Engineer: What is the target, and where does the binder sit on it?

Analyst: It is S-adenosylmethionine decarboxylase proenzyme from a Chloroflexota bacterium, the precursor of an enzyme of polyamine synthesis. The site is a face of beta strands with aromatic and polar side chains, bordered by loops and a helix.

Engineer: The target sequence is: MHLIIDGYHADSKKISDKSVVYDFLNKHPKEIEMTKLIEPQVYVYRGEKKQDWGISGFVLIAESHISVHTFPDRGYINIDIFSCKNFDITKSEKQVKKIFNINQIKSVVIDRGIDFEDPEEMMREMSNSRTNLSAQVMSNKEKKSGYTND

The starting binder, a nanobody numbered sequentially along its chain, is: QVQLVESGGGLVQAGGSLRLSCAASGRTFGILFMGWFRQAPGKEREFVAAIIDLTGSTYYADSVKGRFTISRDNAKNTVYLQMNSLKPEDTAVYYCAALAPERRGGRPSSLLYWGQGTQVTVSS

Co-folded model of the target and the binder:
Amino acid sequence: MHLIIDGYHADSKKISDKSVVYDFLNKHPKEIEMTKLIEPQVYVYRGEKKQDWGISGFVLIAESHISVHTFPDRGYINIDIFSCKNFDITKSEKQVKKIFNINQIKSVVIDRGIDFEDPEEMMREMSNSRTNLSAQVMSNKEKKSGYTND
Amino acid sequence: QVQLVESGGGLVQAGGSLRLSCAASGRTFGILFMGWFRQAPGKEREFVAAIIDLTGSTYYADSVKGRFTISRDNAKNTVYLQMNSLKPEDTAVYYCAALAPERRGGRPSSLLYWGQGTQVTVSS
Repeated sequence: MHLIIDGYHADSKKISDKSVVYDFLNKHPKEIEMTKLIEPQVYVYRGEKKQDWGISGFVLIAESHISVHTFPDRGYINIDIFSCKNFDITKSEKQVKKIFNINQIKSVVIDRGIDFEDPEEMMREMSNSRTNLSAQVMSNKEKKSGYTND
Repeated sequence: QVQLVESGGGLVQAGGSLRLSCAASGRTFGILFMGWFRQAPGKEREFVAAIIDLTGSTYYADSVKGRFTISRDNAKNTVYLQMNSLKPEDTAVYYCAALAPERRGGRPSSLLYWGQGTQVTVSS
């Protein structure tokens, strides 16, 4: 079961704070009855445009992961919760909305038993199932961004 | 897209050693982590070891700690798993995994990529 959350008009103070992102990644695995395999990794990234900076982070859980990417200047946050187990989607959505003080969320649930061994199928499902994405606000598809531990 | 190719599996007697290799190719820029998982017949896939790209930090499952060592060759985008003091319970298909950026749909995201797996069989 994979939950993909796009959050809009999020609290820029919350989503620019590395400790808020770290705390979510550190605690949310337990909320979905999963065990962390590593300490959360959280860092600042900077894109080509000044407004595309933000916080990126991930944590491994069993055979899957949780990731967060924020864009404080755009009030946008992306959260992916990838799990081989079923978990309470509504609970995760409510907790994410509360933690990051997000005005509006849109989410996609992929519950077809798609294996992590086929990333092309995963990406196709994510692309086909999305209804609204701030892609032109977020993405610099032609230029790769670097990540720093800052 | 990231492609991962494992090698080095095989049959070995208990107490023996093997070294697994995993070569990453394709869009390898920005790989955040590489690691190893394993799956024995009829069991769930389990974590074995990981190395974090930015820090070089290593993590191990308790069942392999002190016997297995993960390392990397950054020049070749390759990670190794040195497996010493092998036991019959280490028998499994070993999968290489990498967490790498993906930009499909116009957003920054990270996806876990998997190799095809390599069989390790430890006879008693």

Analyst: All structures and effects on binding here are computed, with no experimental test behind them.

Engineer: What does S to K at position 109, in the binder's CDR3, do?

Analyst: It is predicted to destabilize the complex. Serine hydrogen-bonds to the target's D80, while the lysine variant has no reliable pose. Lysine could complement that acid's charge, but is perhaps too long.

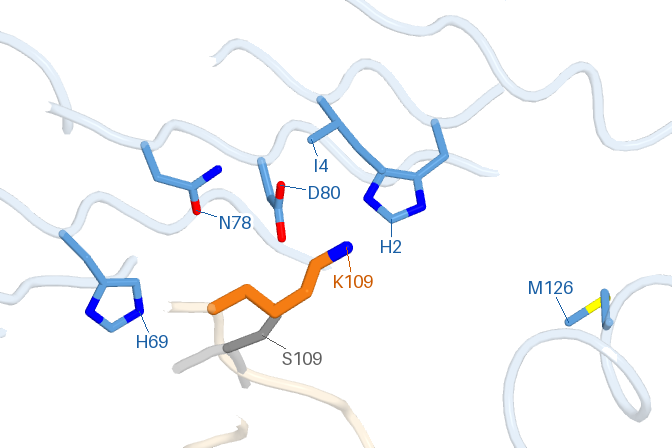
S to K at 109 near target I4 and D80, with the old side chain gray, the new one orange and target residues blue. These views use one predicted model apiece and draw its polar contacts as dashes; the text follows the consensus of the predictions, so the two can differ.

Engineer: And S to T at position 110, next door?

Analyst: Predicted binding is essentially unchanged. Serine's backbone hydrogen-bonds to the target's H65, and threonine also bonds to that residue. The binder shifts, and its framework F37 leaves target L37. The starting design stays.

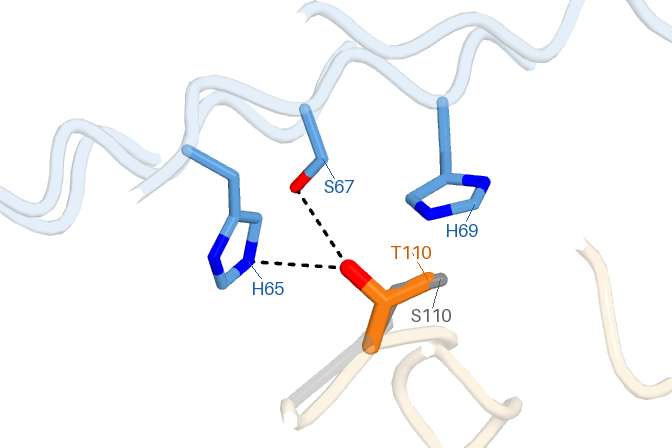
S to T at 110, with target H65, S67 and H69.

Engineer: What about P to L at position 108 together with S to T at position 110?

Analyst: That pair is predicted to stabilize the complex greatly, and becomes the best design so far. Proline lay against the target's H69 and F71; leucine rests on N78 and makes a backbone hydrogen bond to it. T110 keeps the backbone bond to H65, adds one to D80, touches S67 and hydrogen-bonds to H69. In the shifted pose, binder Y59 also bonds to target E39.

Replacing proline frees a backbone NH and loosens the loop, which may let both residues settle. Threonine alone made no difference, but leucine is untested alone, so the credit goes to the pair.

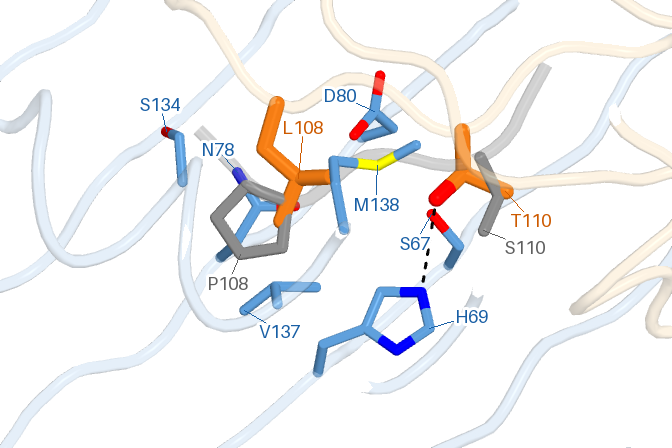
P to L at 108 and S to T at 110 near target S67, H69, N78 and D80, with the old binder laid onto the new pose.

Engineer: On that design, how does S to N at position 109 fare?

Analyst: It gives a poorer predicted binder. Serine's hydrogen bond to target D80 gives way to glancing contact with I4 and D80, and binder R107 and W114 lose contacts as the pose moves. Together with the lysine result, this suggests room for only a small polar group.

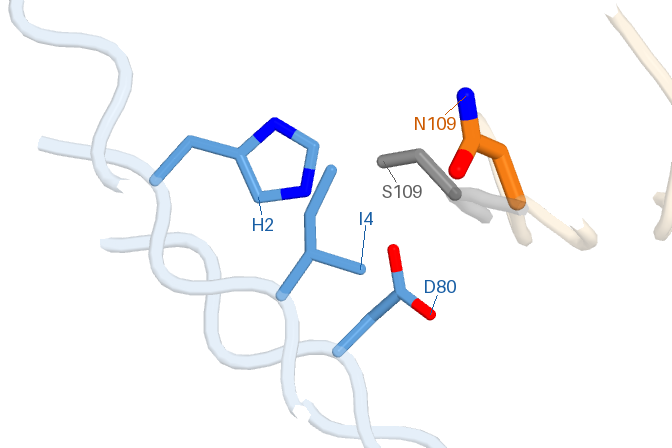
S to N at 109, with target H2, I4 and D80.

Engineer: Suppose we combine L to I at position 32, in CDR1, with T to V at position 110?

Analyst: Expect a much weaker binder. L32 lay against the target's F58 and Y147, and T110 bonded to H65, D80 and H69, but the variant has no dependable pose. Valine lacks threonine's hydroxyl and isoleucine branches nearer the backbone than leucine; either could be responsible.

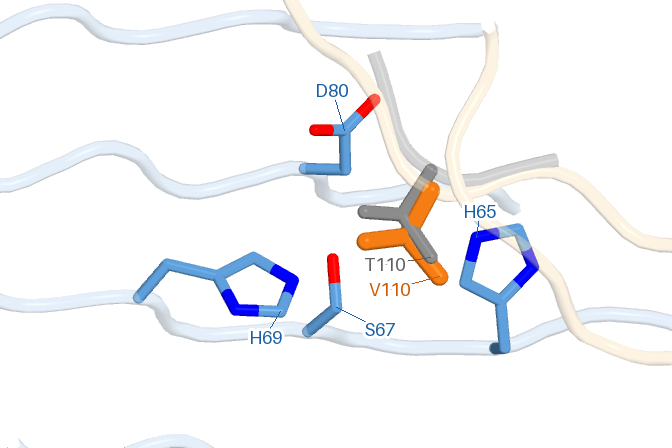
T to V at 110 near target H65, S67, H69 and D80, with the variant laid onto the earlier design's pose.

Engineer: What happens with L to R at position 108?

Analyst: The change is predicted to destabilize the complex. Arginine reaches target F71 but gives up leucine's packing and backbone bond with N78. The binder moves, and its CDR2 loses contact with target Y147 and E39. A long, charged side chain seems to seat the loop less well.

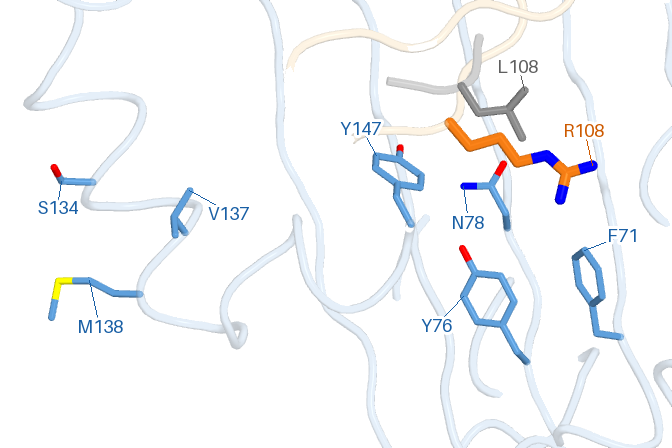
L to R at 108, with target F71, Y76 and N78.

Engineer: How about L to K at position 32 with F to Y at position 33?

Analyst: This variant is expected to be a weaker binder. K32 keeps the target's F58 and trades Y147 for packing and a hydrogen bond with Y43. Y33 lies on F58 and L60, as phenylalanine did. The pose shifts, costing the same CDR2 contacts. Both changes add polarity to a hydrophobic patch, which may be unfavorable, though their effects can't be separated.

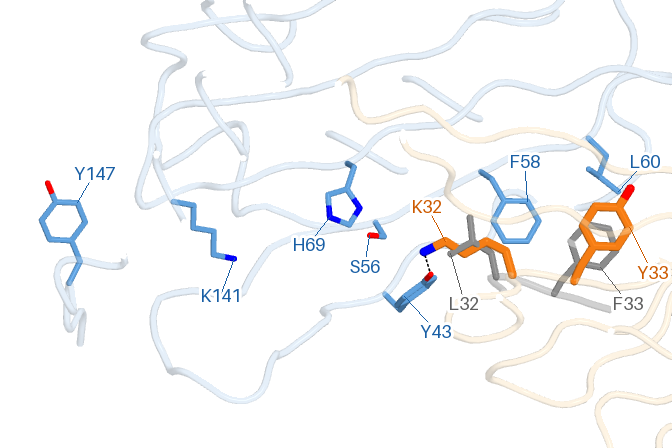
L to K at 32 and F to Y at 33, with target Y43, F58, L60 and Y147.

Engineer: What does T to A at position 110 give?

Analyst: A far poorer predicted binder. Alanine retains only the backbone bond to target H65, losing D80, S67 and H69. Binder L108 also loses its bond to target N78, so threonine's side chain probably helps position the surrounding loop.

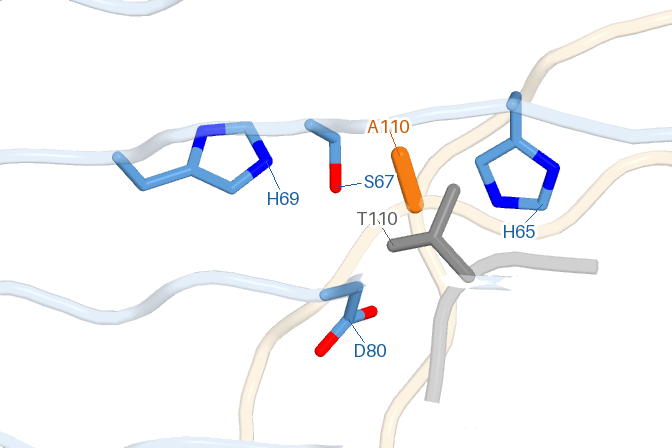
T to A at 110, with target H65, S67, H69 and D80.

Engineer: And L to Y at position 32?

Analyst: Tyrosine is predicted to destabilize the complex severely. It sits against the target's H69 and M138 instead of F58 and Y147, and the displaced binder's Y59 loses target E39. The rigid ring may not fit where leucine did.

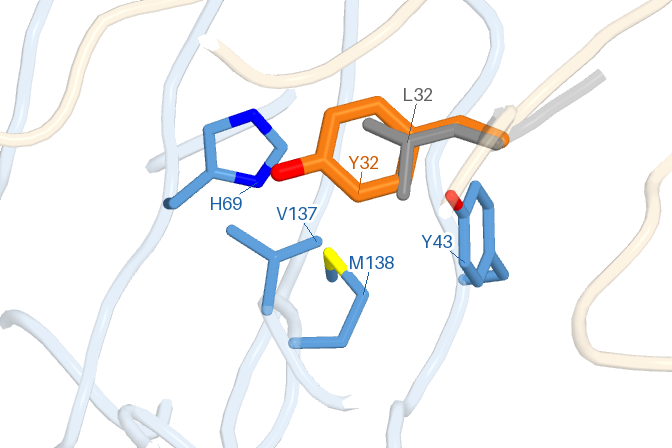
L to Y at 32 near target Y43, H69 and M138, with the old binder laid onto the new pose.

Engineer: What about L to M at position 32?

Analyst: Methionine is expected to make a stronger binder, and this is now the best design so far. It keeps the target's F58 while exchanging Y147 for H69. Tyrosine also reached H69 but left F58; a flexible, unbranched, nonpolar chain can apparently serve both without moving the binder.

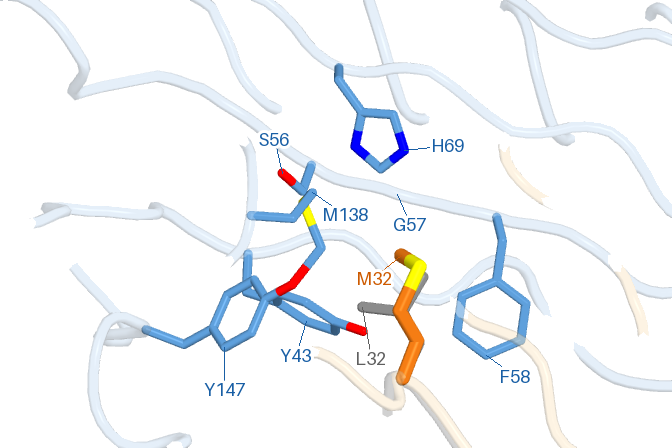
L to M at 32, with target F58, H69 and Y147.

Engineer: With methionine in place, how does L to V at position 108 do?

Analyst: It is a much poorer predicted binder. Like leucine in this design, valine touches target H69 and N78 and keeps the backbone bond to N78, so its own contacts don't explain the drop. The pose shifts, however, breaking the bonds from binder S109 to target D80 and binder Y59 to target E39. The shorter, beta-branched residue may reshape the loop.

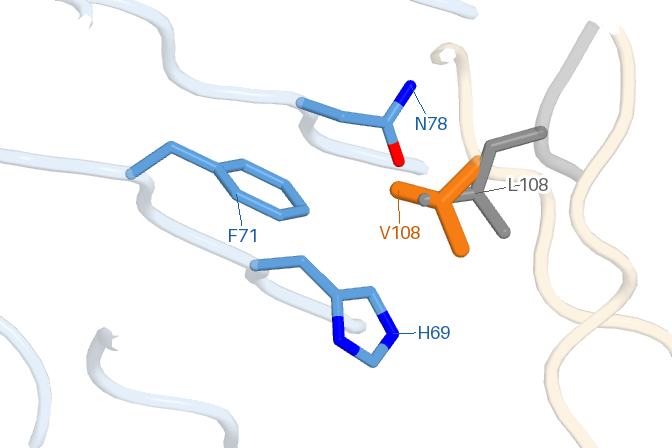
L to V at 108 near target H69, F71 and N78, with the old binder laid onto the new pose.

Engineer: What is the effect of G to R at position 106, also in CDR3?

Analyst: A large predicted destabilization of the complex. Glycine only grazed the target's S127, whereas arginine lies against L133 and M138. The shifted binder gains some contacts, but its M32 leaves target H69, L108 stops packing on N78, and Y59 loses its bond to E39. The loop may need glycine's small size or backbone freedom.

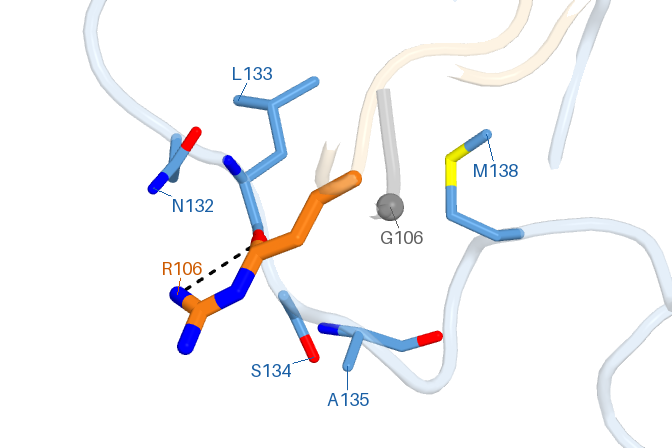
G to R at 106 near target L133 and M138, with the old binder laid onto the new pose.

Engineer: And R to N at position 104 plus L to T at position 112, in the same loop?

Analyst: Predicted binding stays about level, so neither is kept. R104 brushed the target's M123, and asparagine finds no lasting partner. Threonine skims E63 and H65 just as leucine did. Little contact is lost or gained.

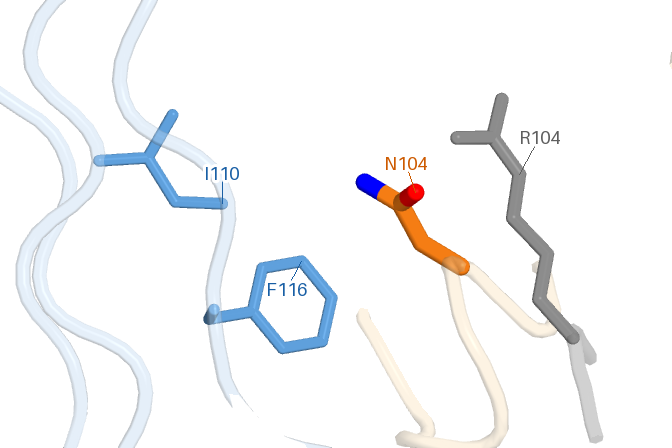
R to N at 104 near target I110 and F116, with the old binder laid onto the new pose.

Engineer: What does L to I at position 112 do?

Analyst: It yields a better predicted binder and becomes the best design so far. Leucine only skimmed the target's E63 and H65, while isoleucine nestles against S64 and H65. Threonine is also beta-branched but made no such contact in the paired trial, so branching and nonpolar bulk may both matter.

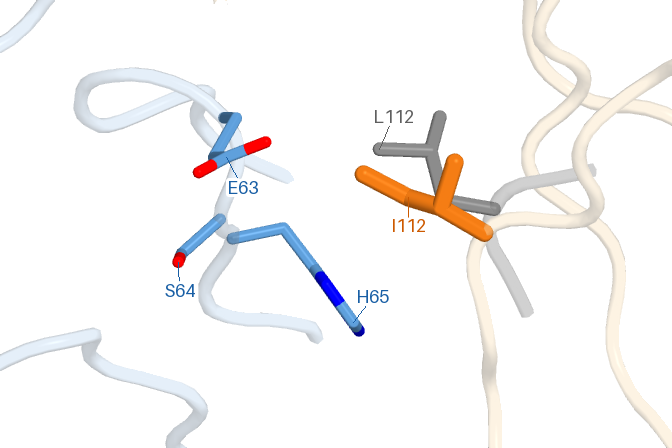
L to I at 112, with target E63, S64 and H65.

Engineer: How does T to S at position 110 fare in this design?

Analyst: It is expected to be a far weaker binder. Serine keeps the hydrogen bonds to target H65, D80 and H69 but loses the packing on S67. The pose shifts, and binder M32 loses target S56 and G57. Threonine's methyl appears to matter here, although it made no difference while position 108 was proline.

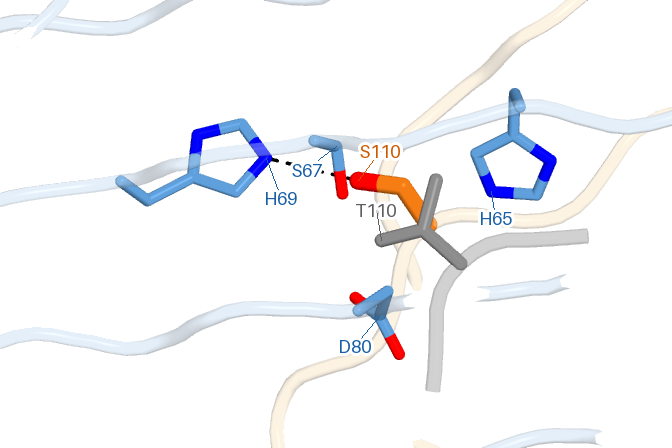
T to S at 110, with target H65, S67, H69 and D80.

Engineer: Which design comes out best overall?

Analyst: The one carrying L to M at position 32, P to L at position 108, S to T at position 110 and L to I at position 112. It is a far better predicted binder than the start, with a confidently modeled interface.

Its sequence is: QVQLVESGGGLVQAGGSLRLSCAASGRTFGIMFMGWFRQAPGKEREFVAAIIDLTGSTYYADSVKGRFTISRDNAKNTVYLQMNSLKPEDTAVYYCAALAPERRGGRLSTLIYWGQGTQVTVSS

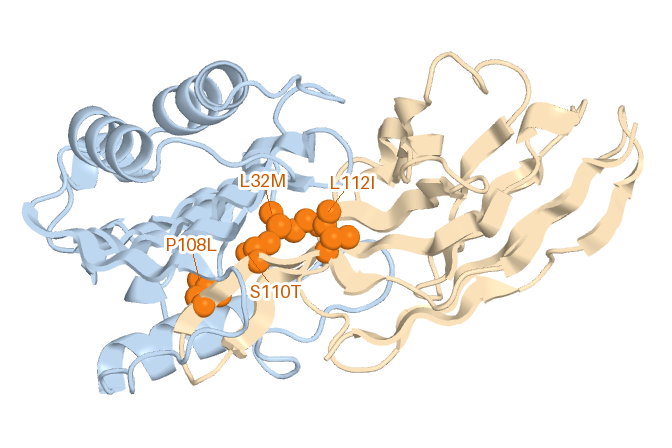
The whole final complex, with the target pale blue, the binder pale orange and the side chains that differ from the start as orange spheres.

Engineer: So what does this target want from a binder?

Analyst: The predictions favor a closely fitted CDR3. Leucine at 108 packs among the target's H69, F71, N78, S127 and R130, with backbone bonds to N78 and S127. A small serine at 109 bonds to D80. Threonine at 110 supplies both a hydroxyl for H69 and packing against S67. Glycine suits 106, and isoleucine at 112 covers S64 and H65.

In CDR1, they favor flexible, nonpolar methionine at 32, spanning target F58 and H69, beside F33 on target F58 and L60. Binder R107 and R45 form salt bridges with target D6 and E63, though no trial tests them.

They disfavor larger residues at 106 and 109, arginine or valine at 108, trimming threonine at 110, and tyrosine at 32. A new contact seldom pays here if it displaces the binder from those it already makes.